User: The target is the H-type small acid-soluble spore protein from Sporomusaceae.

Target sequence: MQQNRAAEIISSSFNFEVTWHGKPVWIESVNKVQNRAEIVILGSQDKCDVPIEELEETGNFESMVD

Starting antibody Fv, each chain numbered sequentially: VH: EVQLVESGGGLVQPGGSLRLSCAASGFTLSGKTIHWVRQAPGKGLEWVASIWAGYNILSYADSVKGRFTISADTSKNTAYLQMNSLRAEDTAVYYCARESLGPRYGGKPSMYLSYWGQGTLVTVSS VL: DIQMTQSPSSLSASVGDRVTITCRASQSIGYNLAWYQQKPGKAPKLLIYSADILKSGVPSRFSGSRSGTDFTLTISSLQPEDFATYYCQQGDSAQLTATFGQGTKVEIK

Predicted starting complex, target first:
């Protein structure tokens, strides 16, 4: 994933489905200087700091409002 | 229109088993989180279990862990609650509900239950 | 586990009264709280999500607010159709959990 896209995702009114190594995640924050993101893996309480290029969109999305 | 329809409720003896179904229409179940929420007669709402359909990520309330199994069949657009070792305290109306996501707090979406079925009654009695 | 303490358990009020119902979370949950109305024999109906966002089609006399871990549902001028039980609910979109308050029964006097 590109840095600008990751930043778009966390500020969007849409939920864009994101995976890390095939697992669904929430992006909690983006560090554009270091090209890293803090993520939480669904079903886990653990946060991971990962390279943004390892994040992938599935193409699935939905509105988070209304 | 988004609809959820529960079925499979009925009268069952203690120690027995029952399978509830939650048939979804108006949306694709895969990629959505379905919750089971129950309400004992004259009591409040109690969350029971949830599944993120497709990835099959599961969660259970402590009161049902080891006895209940949530599942989904995305080809039938239906979620299920298999209830084993039933007890009198499991007597309730069982609702299924679809999670919706809202504005983020700390990067994680907020959640709420925007669509509910009408419920199906489970009575566990001798 | 996060616990939701809802108060009061029940109340009686007259048409036109301002009604306030509160929920307290045992830990910080940010704005991740919803309010539901349930009438007898019916499924719960969403009123407010994300602590203070009114669901489309819900009357504007309903509002929500947050102060730290304390959340408030307010009915500014109680109407006869507002006789119901109200629930707060929080959940975790990563853990796929949900927790309800014990409910508040509002009776119209």
């Amino acid at each position: 994933m590109q840095q600008n896209r990751a930043a778009e995702i966390i500020s969007s009114s849409f939920n864009f489905e994101v995976t890390w190594h095939g697992k669904p995640v929430w992006i909690e924050s983006v560090n554009k200087v270091q090209n890293r993101a803090e993520i939480v893996i669904l079903g886990s309480q653990d946060k991971c700091d990962v390279p943004i290029e390892e994040l992938e969109e599935t193409g699935n999305f939905e509105s988070m409002v209304d | 229109e988004v609809q959820l329809v529960e079925s499979g409720g009925g009268l069952v003896q203690p120690g027995g088993s029952l399978r509830l179904s939650c048939a979804a229409s108006g949306f694709t179940l895969s990629g959505k989180t379905i919750h089971w929420v129950r309400q004992a007669p004259g009591k409040g709402l109690e969350w029971v279990a949830s599944i993120w359909a497709g990835y099959n990520i599961l969660s259970y309330a402590d009161s049902v862990k080891g006895r209940f199994t949530i599942s989904a069949d995305t080809s039938k657009n239906t979620a299920y609650l298999q209830m084993n070792s039933l007890r009198a305290e499991d007597t309730a109306v069982y609702y299924c509900a679809r999670e919706s996501l809202g504005p983020r707090y700390g990067g994680k979406p907020s959640m709420y239950l925007s669509y509910w079925g009408q419920g199906t009654l489970v009575t566990v009695s001798s | 586990d996060i616990q939701m303490t809802q108060s009061p358990s029940s109340l009686s009020a007259s048409v036109g009264d301002r009604v306030t119902i509160t929920c307290r979370a045992s830990q910080s949950i940010g704005y991740n709280l919803a309010w539901y109305q349930q009438k007898p024999g019916k499924a719960p109906k969403l009123l407010i999500y994300s602590a203070d966002i009114l669901k489309s089609g819900v009357p504007s006399r309903f509002s929500g607010s947050r102060s730290g871990t304390d959340f408030t549902l307010t009915i500014s001028s109680l109407q006869p159709e507002d006789f119901a039980t109200y629930y707060c609910q929080q959940g975790d979109s990563a853990q796929l959990t949900a927790t309800f308050g014990q409910g508040t029964k509002v009776e119209i006097k």

Model: All structures and changes in binding here are predicted, not measured.

User: How do heavy-chain p.Gly107Ile and p.Tyr112Arg, with light-chain p.Ser93Arg, alter the interaction?

Model: The predicted interaction is diminished, so the starting sequence remains the working design. In heavy-chain CDR3, Ile107 meets target Glu28 and Arg112 forms a salt bridge with target Asp66. However, light-chain CDR3 loses Ser93's hydrogen bonds and packing with target Trp26. That may outweigh the gains, though this mutant cannot separate the replacements.

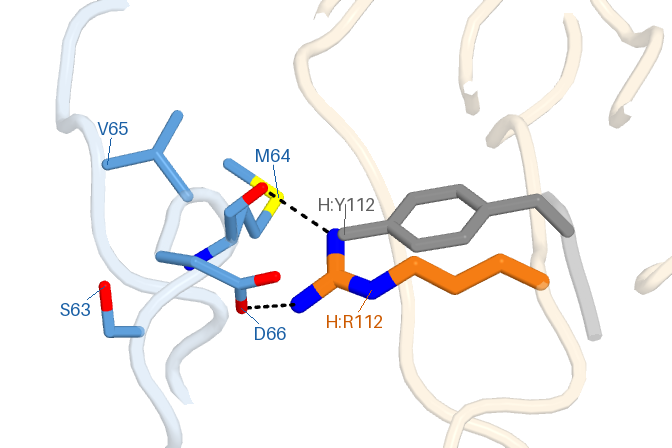
Heavy-chain p.Tyr112Arg near target Met64 and Asp66, with the old side chain gray, the new one orange and target residues blue. In every panel, a dashed line is a polar contact in that particular model; the discussion ignores those that don't recur across predictions.

User: Does heavy-chain p.Ile57Gly improve or worsen binding?

Model: It greatly worsens predicted binding and is dropped. Ile57, in CDR2, rests against target Pro24 and Leu42. The mutant cannot be placed reliably, plausibly because glycine removes that hydrophobic support and loosens the loop.

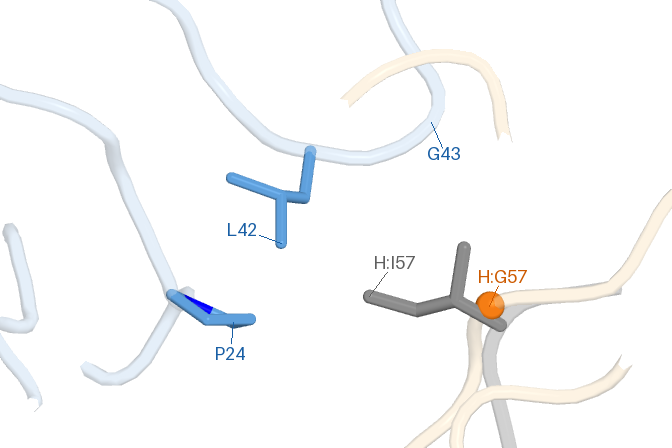
Heavy-chain p.Ile57Gly overlaid on the earlier design's pose, near target Pro24 and Leu42.

User: Is heavy-chain p.Lys108Arg a favourable change?

Model: Yes, it is predicted to be favourable, and it enters the working design. Lys108 in CDR3 lies against target Trp26. Arginine keeps that contact, reaches target Val40, and adds a salt bridge and backbone hydrogen bond with target Glu28. Its broad, charged tip seems to suit this aromatic and acidic patch, despite target Lys47 nearby.

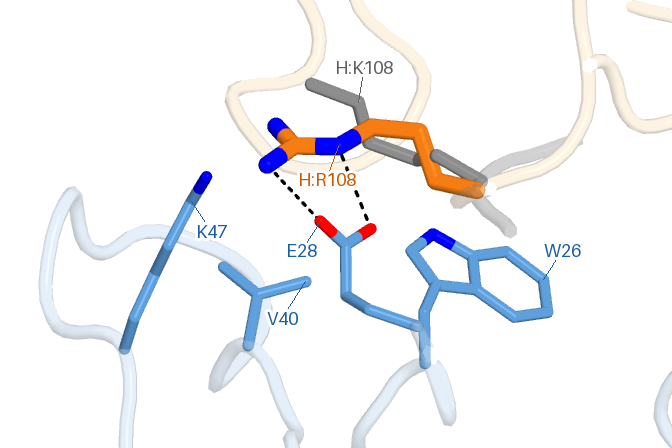
Heavy-chain p.Lys108Arg among target Trp26, Glu28, Val40 and Lys47.

User: Is binding impaired by heavy-chain p.Gly102Val, p.Arg108Ser and p.Pro109Gly together?

Model: Yes, severely in the prediction, and no dependable complex emerges. Serine cannot supply Arg108's salt bridge, and glycine lacks the proline ring lying against target Trp26 and Met64. Gly102 only grazes that methionine. These CDR3 replacements are discarded with their individual effects unknown.

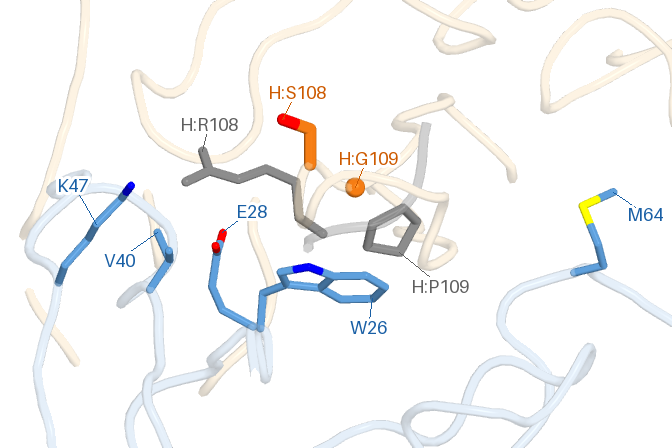
Heavy-chain p.Arg108Ser and p.Pro109Gly near target Trp26, Glu28 and Met64.

User: Weaker or stronger: the binder with heavy-chain p.Gly54Lys?

Model: Stronger, as modelled, and the lysine is kept. This CDR2 glycine has no lasting contact, whereas lysine forms a salt bridge with target Glu17. Neighbouring contacts shift too, with heavy-chain Tyr55 reaching target Thr19, but the new charge pair is the likeliest cause.

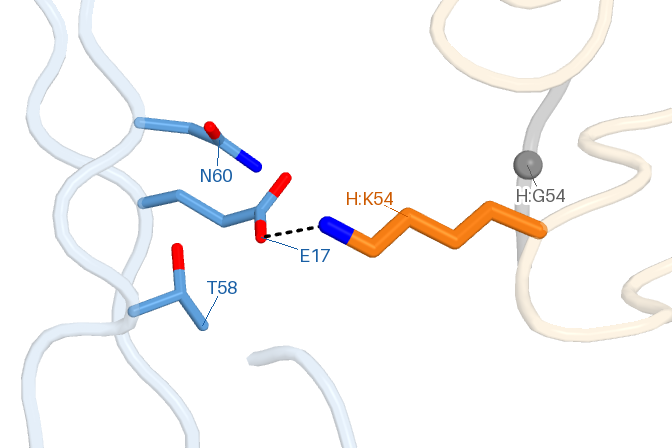
Heavy-chain p.Gly54Lys beside target Glu17.

User: Do heavy-chain p.Tyr55Val, p.Pro103Asn and p.Pro109Phe together raise affinity?

Model: No, predicted affinity falls sharply, and the mutant is set aside without a trustworthy structure. Valine lacks the Tyr55 ring covering target Glu17, Thr19 and Pro24. Pro103 only brushes target Met64, but losing both prolines could reshape CDR3. Any of these changes might be responsible.

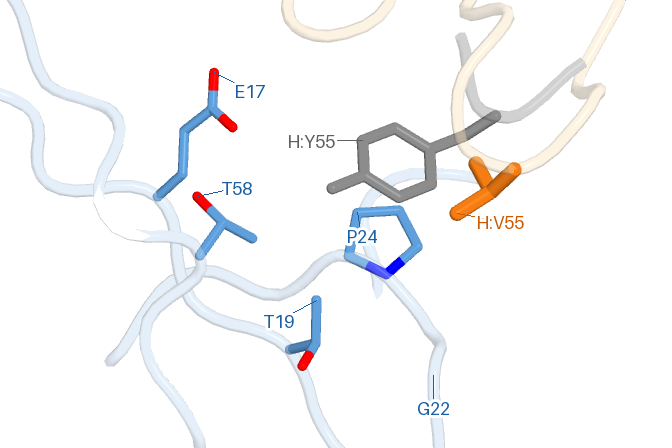
Heavy-chain p.Tyr55Val near target Glu17, Thr19 and Pro24.

User: What do heavy-chain p.Tyr55Arg, p.Ile57Val and p.Gly102Asp do to the interaction?

Model: The computed interaction is greatly diminished, so none is kept. The binding geometry is uncertain. Both Tyr55 and Ile57 normally touch target Pro24, and changing them together may undermine that patch, although the new charge near target Met64 could also contribute.

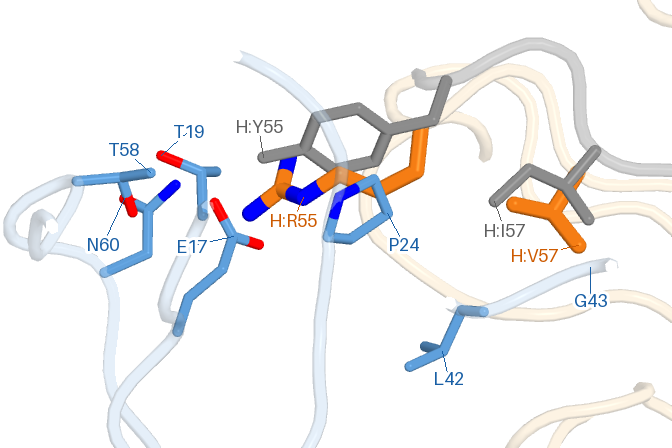
Heavy-chain p.Tyr55Arg and p.Ile57Val overlaid on the earlier design's pose, near target Glu17, Pro24 and Leu42.

User: Do heavy-chain p.Leu101Tyr and p.Gly102Met, with light-chain p.Ser93Leu, improve or worsen binding?

Model: They worsen predicted binding greatly and are rejected. Heavy-chain Tyr101 hydrogen-bonds to target Asn15, and Met102 meets target Met64 and Val65. Yet heavy-chain position 101 and light-chain position 93 both leave target Trp26, with Leu93 touching target Leu42 instead. The new contacts apparently cannot compensate.

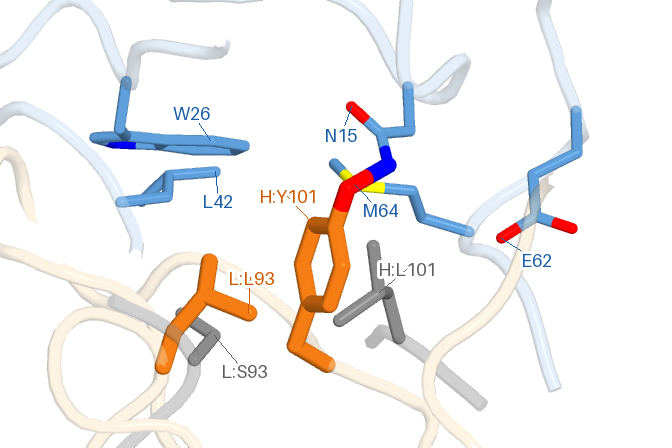
Heavy-chain p.Leu101Tyr and light-chain p.Ser93Leu near target Asn15, Trp26 and Leu42.

User: Is light-chain p.Ser93Leu favourable by itself?

Model: No, the prediction is unfavourable, though less so than for the combination, and serine stays. Leucine still touches target Trp26, but serine's side-chain and backbone hydrogen bonds disappear, and heavy-chain Arg108 loses contact with that tryptophan. A small polar residue seems to fit better.

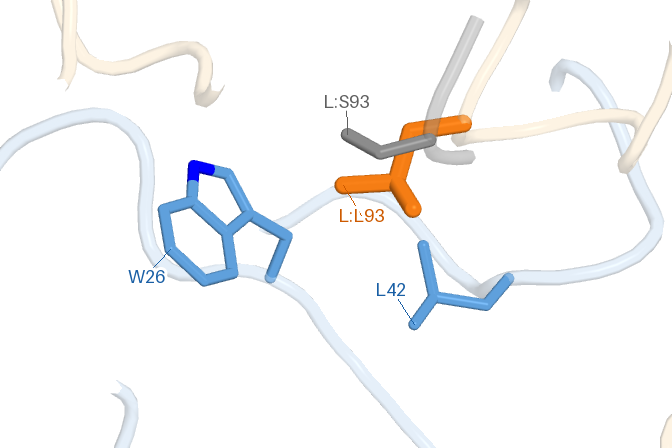
Light-chain p.Ser93Leu near target Trp26 and Leu42.

User: Is binding impaired by light-chain p.Gln95Leu?

Model: No, predicted binding is preserved, and without a gain the working design stands. This CDR3 glutamine hydrogen-bonds to the backbone of target Ser44 and touches target Gln45. Leucine gives up the bond but lies against both, perhaps an even trade.

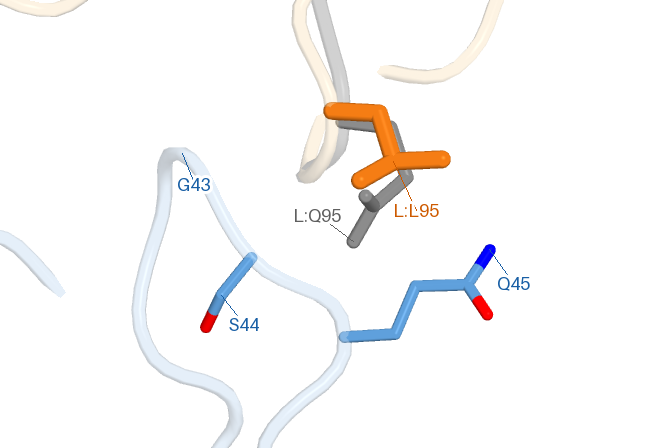
Light-chain p.Gln95Leu beside target Ser44 and Gln45.

User: Weaker or stronger: the binder with heavy-chain p.Tyr55Phe?

Model: Neither, in the model, so tyrosine stays. Phenylalanine loses the hydrogen bond to target Glu17 but still covers that residue and target Thr19 and Pro24. The ring appears to matter more than the hydroxyl.

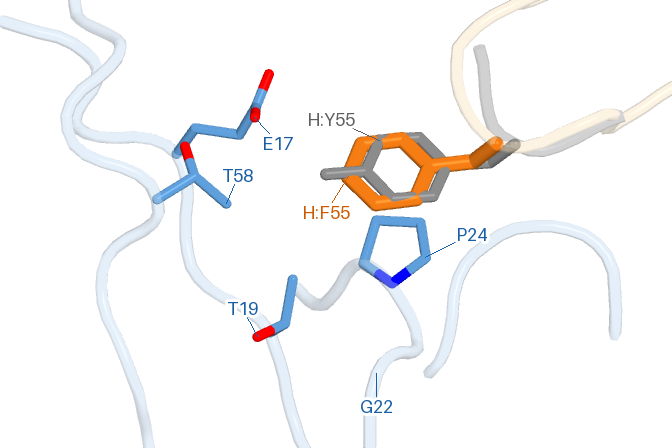
Heavy-chain p.Tyr55Phe near target Glu17, Thr19 and Pro24.

User: Is heavy-chain p.Glu99Gln a gain-of-affinity replacement?

Model: No, predicted affinity is essentially unchanged, and it is not adopted here. It removes a negative charge from CDR3, but neither side chain makes sustained contact with the target.

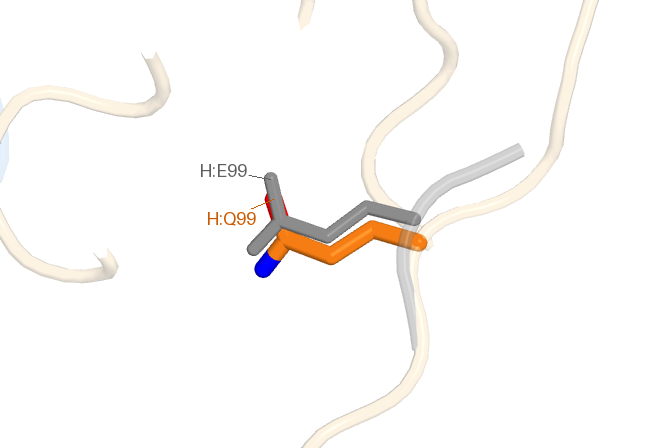
Heavy-chain p.Glu99Gln, with no target residue close enough to draw.

User: How does light-chain p.Gln95Ser alter the interaction?

Model: It leaves the predicted interaction about the same and is not retained. Serine keeps contact with target Gln45 but loses the hydrogen bond to target Ser44, again suggesting that this bond is dispensable.

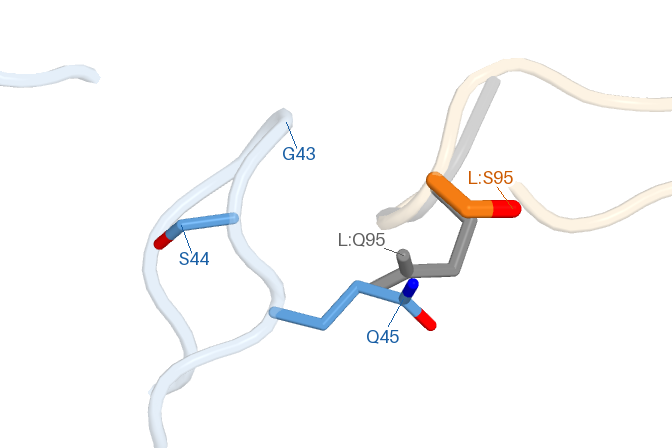
Light-chain p.Gln95Ser beside target Ser44 and Gln45.

User: Do heavy-chain p.Glu99Gln and p.Tyr112His, with light-chain p.Gln95Leu, improve or worsen binding?

Model: They improve predicted binding, and all three join the working design. Heavy-chain Tyr112 has no persistent contact at this stage, whereas His112 hydrogen-bonds to target Asp66, as heavy-chain Ser114 now does. Heavy-chain Gln99 stays off the target, and light-chain Leu95 lies against target Ser44 and Gln45. Those two are neutral singly, which points to histidine, but it is never tested alone and the gain may need the combination.

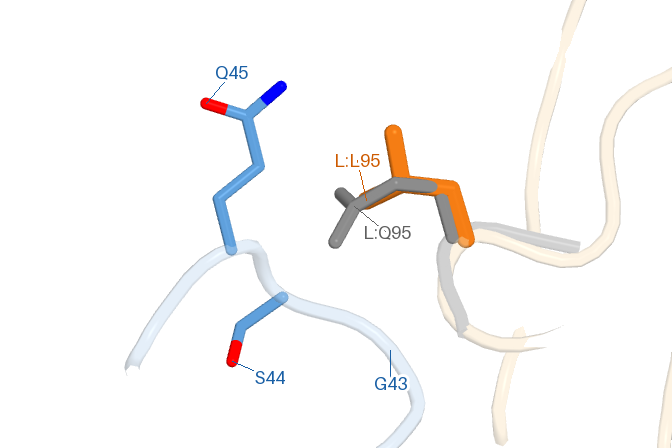
Light-chain p.Gln95Leu near target Gly43, Ser44 and Gln45.

User: Is heavy-chain p.Tyr55Arg favourable on its own?

Model: No, it is predicted to be unfavourable and is dropped. Arginine forms a salt bridge with target Glu17 but loses the ring's packing against that residue and target Thr19, while heavy-chain Ile57 leaves target Pro24. With heavy-chain Lys54 already pairing with the glutamate, extra charge probably offers less than the ring does.

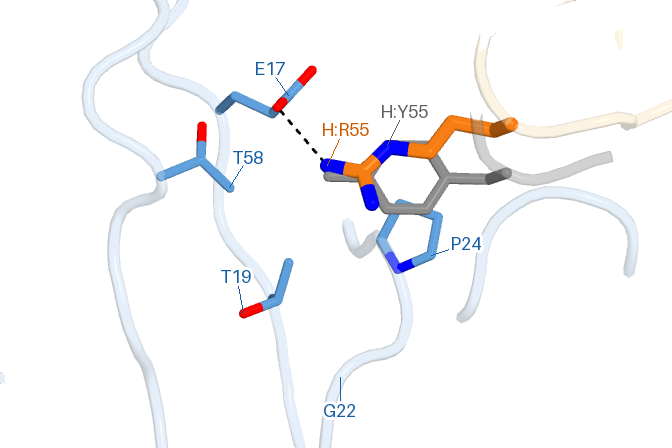
Heavy-chain p.Tyr55Arg near target Glu17, Thr19 and Pro24.

User: Is binding impaired by light-chain p.Ser56Arg?

Model: No, it is expected to be preserved, and serine stays. This CDR2 position hydrogen-bonds to target Asp66 backbone to backbone, which arginine also manages. Neighbouring light-chain Lys55 trades its salt bridge with that aspartate for simple contact, with little net effect.

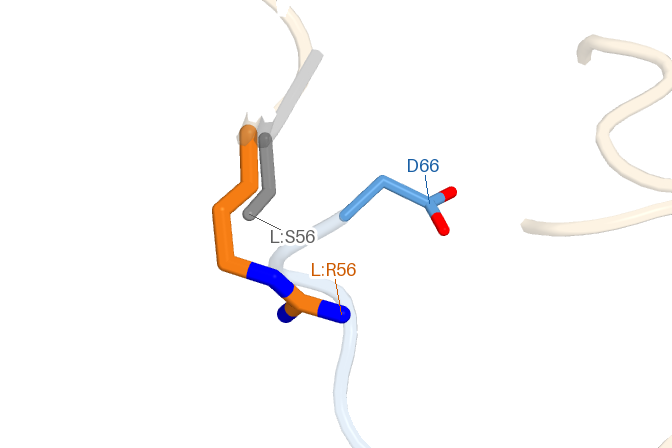
Light-chain p.Ser56Arg beside target Asp66.

User: Weaker or stronger: heavy-chain p.Leu101Phe and p.Pro103Ala with light-chain p.Ala94Val?

Model: Neither, by prediction, so they are not carried forward. Heavy-chain Phe101 keeps target Trp26, gives up target Asn15 and Met64, and gains a backbone hydrogen bond to target Glu62. Heavy-chain Ala103, like proline, only skims target Met64. Light-chain Val94 preserves alanine's contact with target Val40 and backbone bond to target Gly43. The changes may be individually mild or may offset each other.

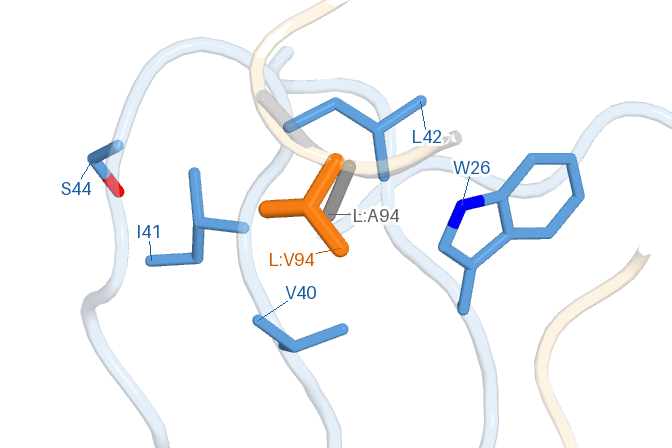
Light-chain p.Ala94Val near target Val40 and Leu42.

User: Which design is best overall?

Model: The one carrying heavy-chain p.Gly54Lys, p.Glu99Gln, p.Lys108Arg and p.Tyr112His, plus light-chain p.Gln95Leu. It is predicted to bind far better than the start, with a confidently modelled interface.

Final sequence: VH: EVQLVESGGGLVQPGGSLRLSCAASGFTLSGKTIHWVRQAPGKGLEWVASIWAKYNILSYADSVKGRFTISADTSKNTAYLQMNSLRAEDTAVYYCARQSLGPRYGGRPSMHLSYWGQGTLVTVSS VL: DIQMTQSPSSLSASVGDRVTITCRASQSIGYNLAWYQQKPGKAPKLLIYSADILKSGVPSRFSGSRSGTDFTLTISSLQPEDFATYYCQQGDSALLTATFGQGTKVEIK

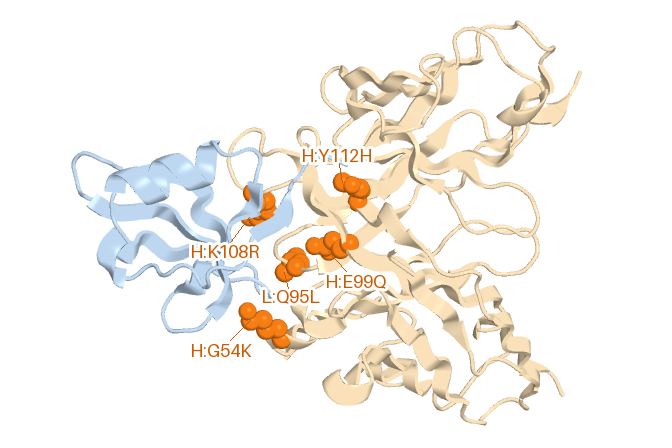
The final complex, with the target pale blue, the binder pale orange and side chains differing from the start as orange spheres.

User: What does this target want from a binder?

Model: The predictions favour surrounding target Trp26 with small, polar light-chain Ser93 and with heavy-chain Arg108, Pro109 and a hydrophobic residue at 101. On the patch around target Pro24 and Leu42, they favour an aromatic ring at heavy-chain 55 and isoleucine's hydrophobic bulk at heavy-chain 57.

They also favour partners for the target's acids: heavy-chain Lys54 for Glu17, Arg108 for Glu28 and, less certainly, His112 for Asp66. Light-chain positions 56 and 95 tolerate the alternatives tried.

They argue against bulky residues at light-chain 93, glycine at heavy-chain 57, and trading the ring at heavy-chain 55 for a charge. Replacing heavy-chain Gly102 or Pro109 also looks risky, though the evidence comes only from combined mutants.